# Changing a nanobody against a beta/gamma crystallin

The target is a beta/gamma crystallin from Pseudonocardiaceae, possibly one domain of it.

Target sequence: MSFLPKKFAVAAAGAAVLAAVAAAQPAAAATPQMVFYTGAFLTGSKTVADLDTSGQCQNLDPVAWSAHNPSSEKVEVFYKADCAPGLPGIPNDDRRVTMLAGYYESFRLPALSYRVVD

Starting nanobody, numbered sequentially like the target: QVQLQESGGGLEQAGDSLRLSCAASGLTFGNYAIGWFRQAPGKEREFVAYIRWSDGYTYYTNSVKGRFTISRDNAKNTVYLQMNSLKPEDTAVYYCARPVRTRDSSVLEPYYYWGQGTQVTVSS

Every structure and outcome here comes from computation, with no laboratory measurement behind it.

Trial 1. R52→P, in CDR2, gives a poorer predicted binder than the starting design, the first running best. The arginine forms a salt bridge with target E105 and a hydrogen bond to the backbone of target S106, while proline makes no lasting contact. Losing both bonds apparently outweighs any relief from repulsion by the nearby target R108.

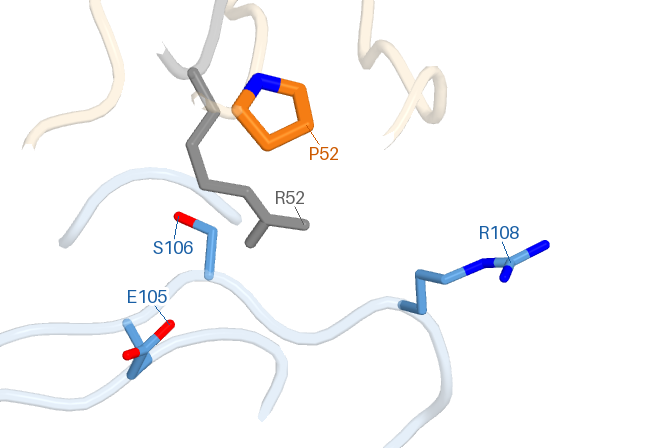
R52→P beside target E105, S106 and R108, with the old side chain gray, the new one orange and target residues blue. In every panel, a dashed line is a polar contact in that particular model; a bond that most other predictions lack is treated as absent in the text.

Trial 2. D55→Q + R103→Q is a predicted loss. In CDR2, neutral glutamine gives up the aspartate's salt bridge with target R108, and binder R52 no longer lies near that arginine. In CDR3, Q103 rests against target A101 as R103 does. The missing bridge is the likelier cause, though neither change is tested alone.

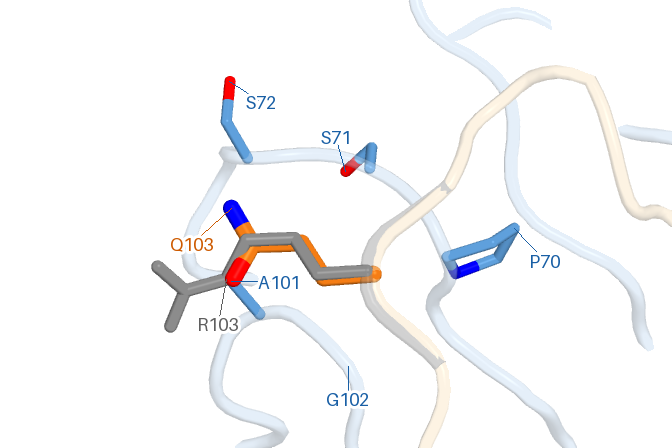
R103→Q near target P70, S71, S72, A101 and G102.

Trial 3. S105→G, in CDR3, is expected to be a much weaker binder, and the model cannot place it reliably on the target. The serine only grazes target P70, so contacts do not explain the result. Glycine's flexibility may unsettle the loop.

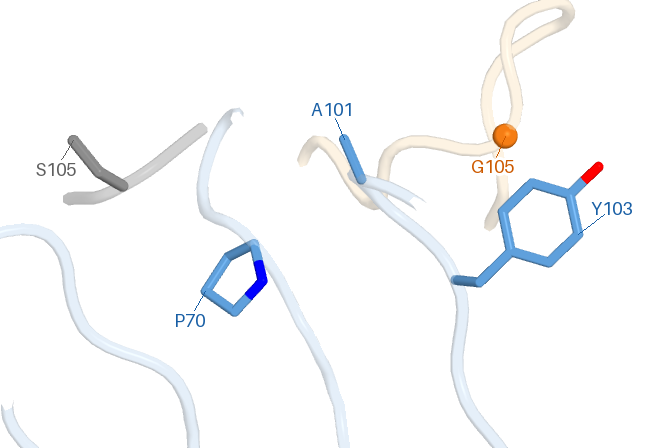
S105→G near target P70, A101 and Y103, overlaid on the earlier pose.

Trial 4. R101→P + V107→D, both in CDR3, brings a large predicted loss. R101 lies along target G102, Y103 and Y104 and hydrogen-bonds to Y103, whereas the short proline ring merely brushes G102 and Y104. D107 trades the valine's faint contact with target H68 and P70 for a salt bridge with target K7. The nanobody shifts, bringing its Q116 against target F3, but these additions evidently do not compensate.

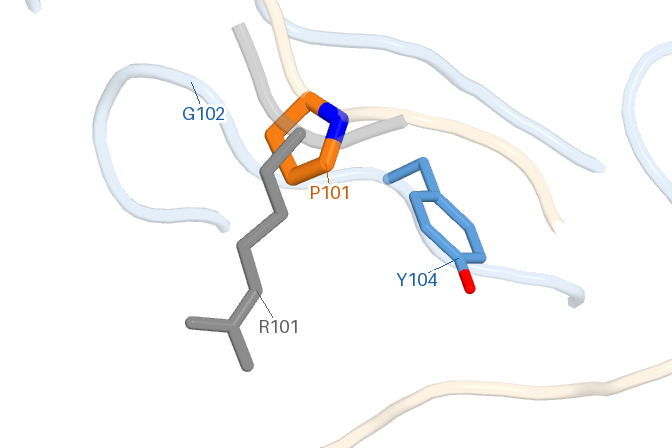
R101→P beside target G102 and Y104, with the old binder overlaid on the new pose.

Trial 5. With G35→Y + D104→Y, the nanobody is far less likely to bind, by the model, and has no dependable pose. G35, in CDR1, lies at the edge of target F41, where a tyrosine may not fit. D104, in CDR3, makes a backbone-to-backbone hydrogen bond with target P70, which a bulky side chain could disturb. Either change could be responsible.

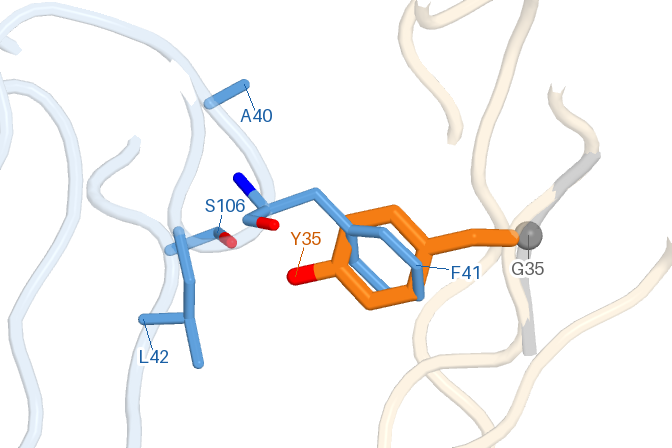
G35→Y near target A40, F41, L42 and S106, overlaid on the earlier pose.

Trial 6. G35→E alone yields a much poorer predicted binder, again without a trustworthy pose. Glycine hardly touches target F41, but having no side chain may leave room for that ring. Glutamate would add both bulk and charge beside a nonpolar group.

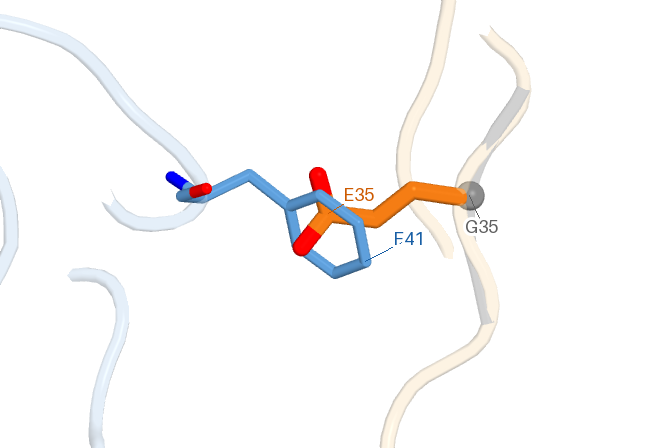
G35→E beside target F41, overlaid on the earlier pose.

Trial 7. A33→G + P99→D is a large predicted loss, with the binding pose left uncertain. A33, in CDR1, contacts target F41 and hydrogen-bonds through its backbone to target Y104. P99, in CDR3, nestles against target F41, L42 and Y104. Removing a methyl group and adding a charge could each spoil this hydrophobic cluster, and their effects cannot be separated.

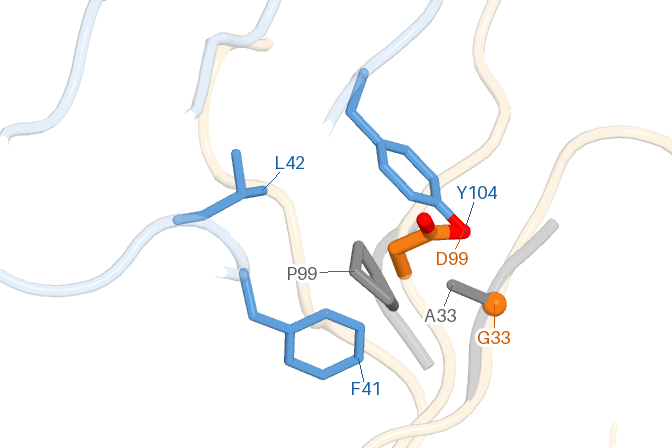
A33→G + P99→D near target F41, L42 and Y104, overlaid on the earlier pose.

Trial 8. Y57→F + S105→D is expected to make a weaker binder. F57, in CDR2, still leans on target R108 without the tyrosine's hydroxyl. D105 sits against target P70 and S71, where serine only skims P70. With contacts kept or gained, the interface offers no clear explanation.

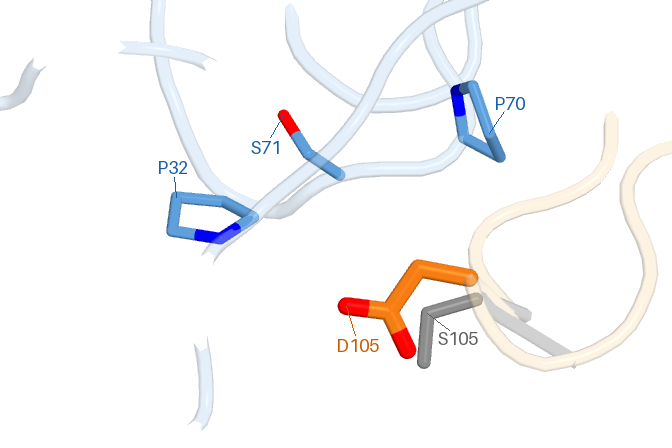
S105→D near target P32, P70 and S71, with the old binder overlaid on the new pose.

Trial 9. V107→D on its own is a predicted loss. As in trial 4, a salt bridge with target K7 replaces light contact with target H68 and P70. An exposed ion pair may be worth less than the valine's fit. The drop is smaller than in trial 4, suggesting that R101→P adds a cost of its own there.

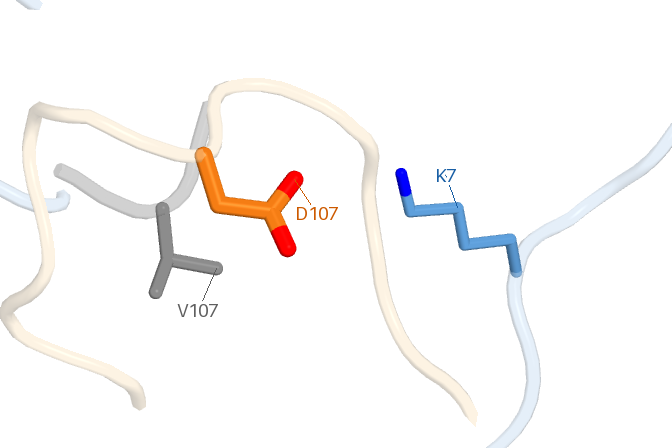
V107→D beside target K7, with the old binder overlaid on the new pose.

Trial 10. The model rates P99→F far less likely to bind and finds no convincing placement for it. Proline fits against target F41, L42 and Y104 while restraining the CDR3 backbone. Phenylalanine is also nonpolar, but larger and less restrictive. Together with trial 7, this suggests that proline's compact shape matters.

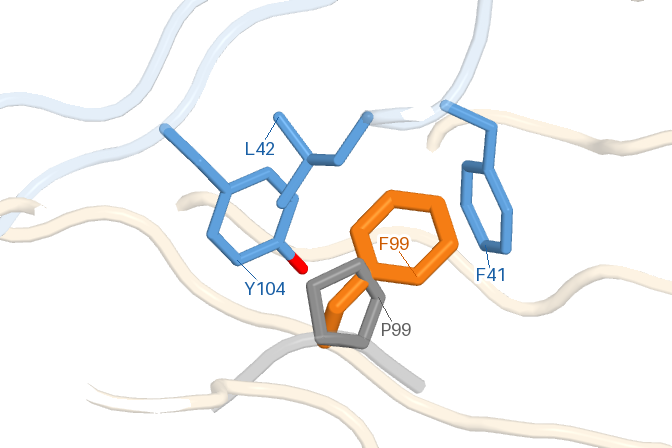
P99→F near target F41, L42 and Y104, overlaid on the earlier pose.

Trial 11. Y111→K, in CDR3, produces a better predicted binder and becomes the running best. Neither tyrosine nor lysine holds a steady contact with the target, and binder L108 loses its contact with target V48. The contacts do not account for the gain, which may arise indirectly through loop shape or charge.

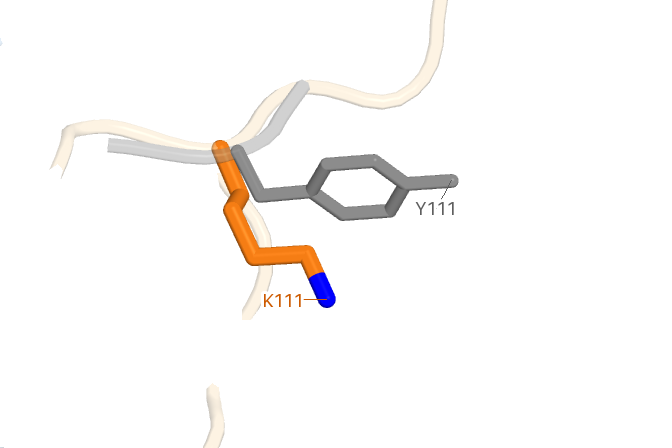
Y111→K, with no target residue near enough to draw.

Trial 12. N31→D + S105→E, added to Y111→K, is a predicted gain, and both changes join the running best. In CDR1, N31 has no steady partner, while D31 lies near the like-charged target E105. The binder's new E105 rests on target S71, replacing serine's slight touch on target P70. Two hydrogen bonds disappear, from binder R101 to target Y103 and between the backbones of binder D104 and target P70. The S71 contact may help, but aspartate also reaches S71 in trial 8, so the cause is unresolved and neither change can take the credit.

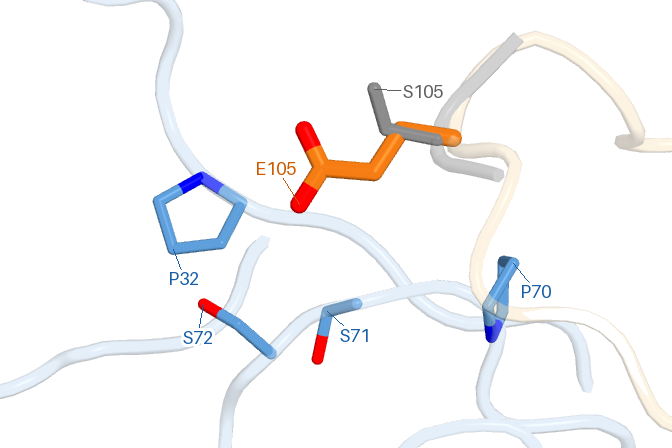
S105→E near target P32, P70, S71 and S72.

Trial 13. I34→L + G35→K is expected to be a far weaker binder than the running best, and no reliable pose emerges. Both original CDR1 residues only brush target F41. Leucine is a conservative change, though it is not tested separately. Lysine, like tyrosine and glutamate before it, adds bulk at position 35, so crowding is a plausible common cause.

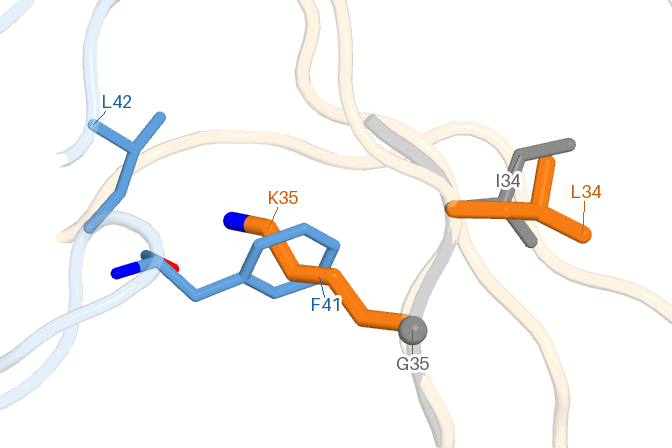
I34→L + G35→K near target F41 and L42, overlaid on the earlier pose.

Trial 14. A large predicted loss follows Y112→G, in CDR3, leaving the model unsure where the nanobody sits. The tyrosine presses against target F41 and L42 and hydrogen-bonds to the backbone of both. Glycine has neither ring nor hydroxyl, so the change probably removes an anchor on this target loop.

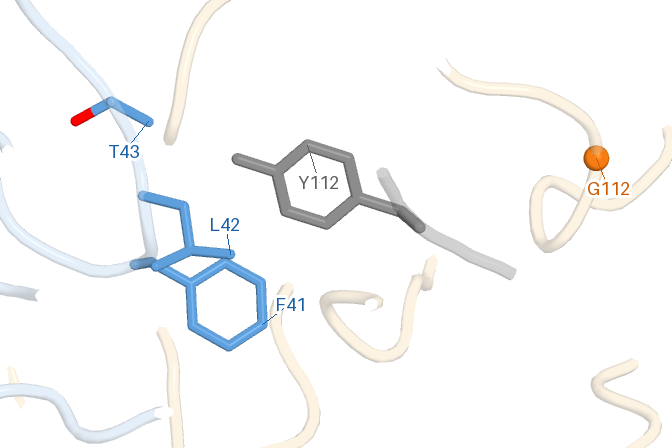
Y112→G near target F41, L42 and T43, overlaid on the earlier pose.

Trial 15. Y50→A + Y59→R, both in CDR2, makes a much poorer predicted binder. Y50 spans target A40, F41 and S106, while alanine reaches only F41. R59 keeps the tyrosine's contact with target A40 and adds target W65. Elsewhere, the two hydrogen bonds lost in trial 12 return and binder R101 touches target Y104 again, but binder L108 loses a backbone hydrogen bond to target K46. The loss of Y50's broad ring is a likely cause, though it is not isolated.

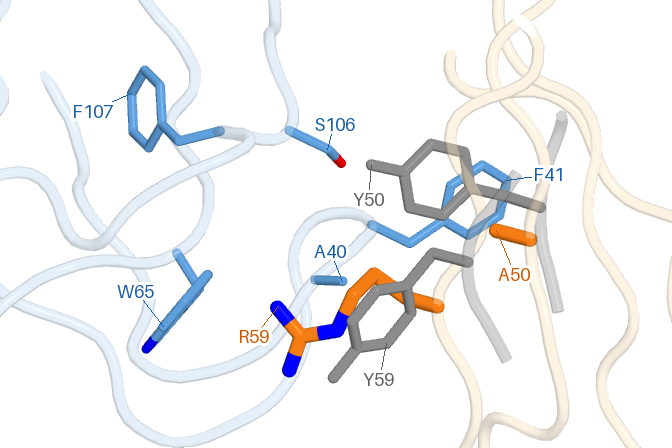
Y50→A + Y59→R near target A40, F41, W65, S106 and F107.

The best design overall is that of trial 12, carrying N31→D + S105→E + Y111→K. It is a much better predicted binder than the start, with a confidently modelled interface.

Final sequence: QVQLQESGGGLEQAGDSLRLSCAASGLTFGDYAIGWFRQAPGKEREFVAYIRWSDGYTYYTNSVKGRFTISRDNAKNTVYLQMNSLKPEDTAVYYCARPVRTRDESVLEPKYYWGQGTQVTVSS

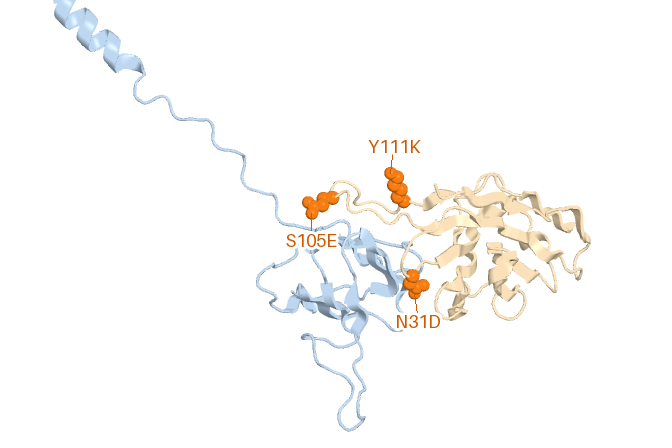
The final complex, with the target pale blue, the binder pale orange and side chains that differ from the start as orange spheres.

The predictions favor a close, largely nonpolar fit around target F41 and L42. Binder A33, Y50, P99, Y112 and framework F37 and F47 surround F41. This site appears to want glycine at binder position 35, compact proline at 99, and tyrosines at 112 and probably 50. Added bulk at 35 or 99 is best avoided.

Around that center, the favored design pairs opposite charges: binder R52 with target E105, D55 with target R108, and E109 with target K46, the last untested. It also keeps a long arginine at binder 101 along target G102 and Y103. In CDR3, the predictions disfavor glycine at 105 and aspartate at 107, despite the latter's new salt bridge. At the margins they favor lysine at binder 111 and, as a pair, aspartate at 31 with glutamate at 105, for reasons the contacts leave open.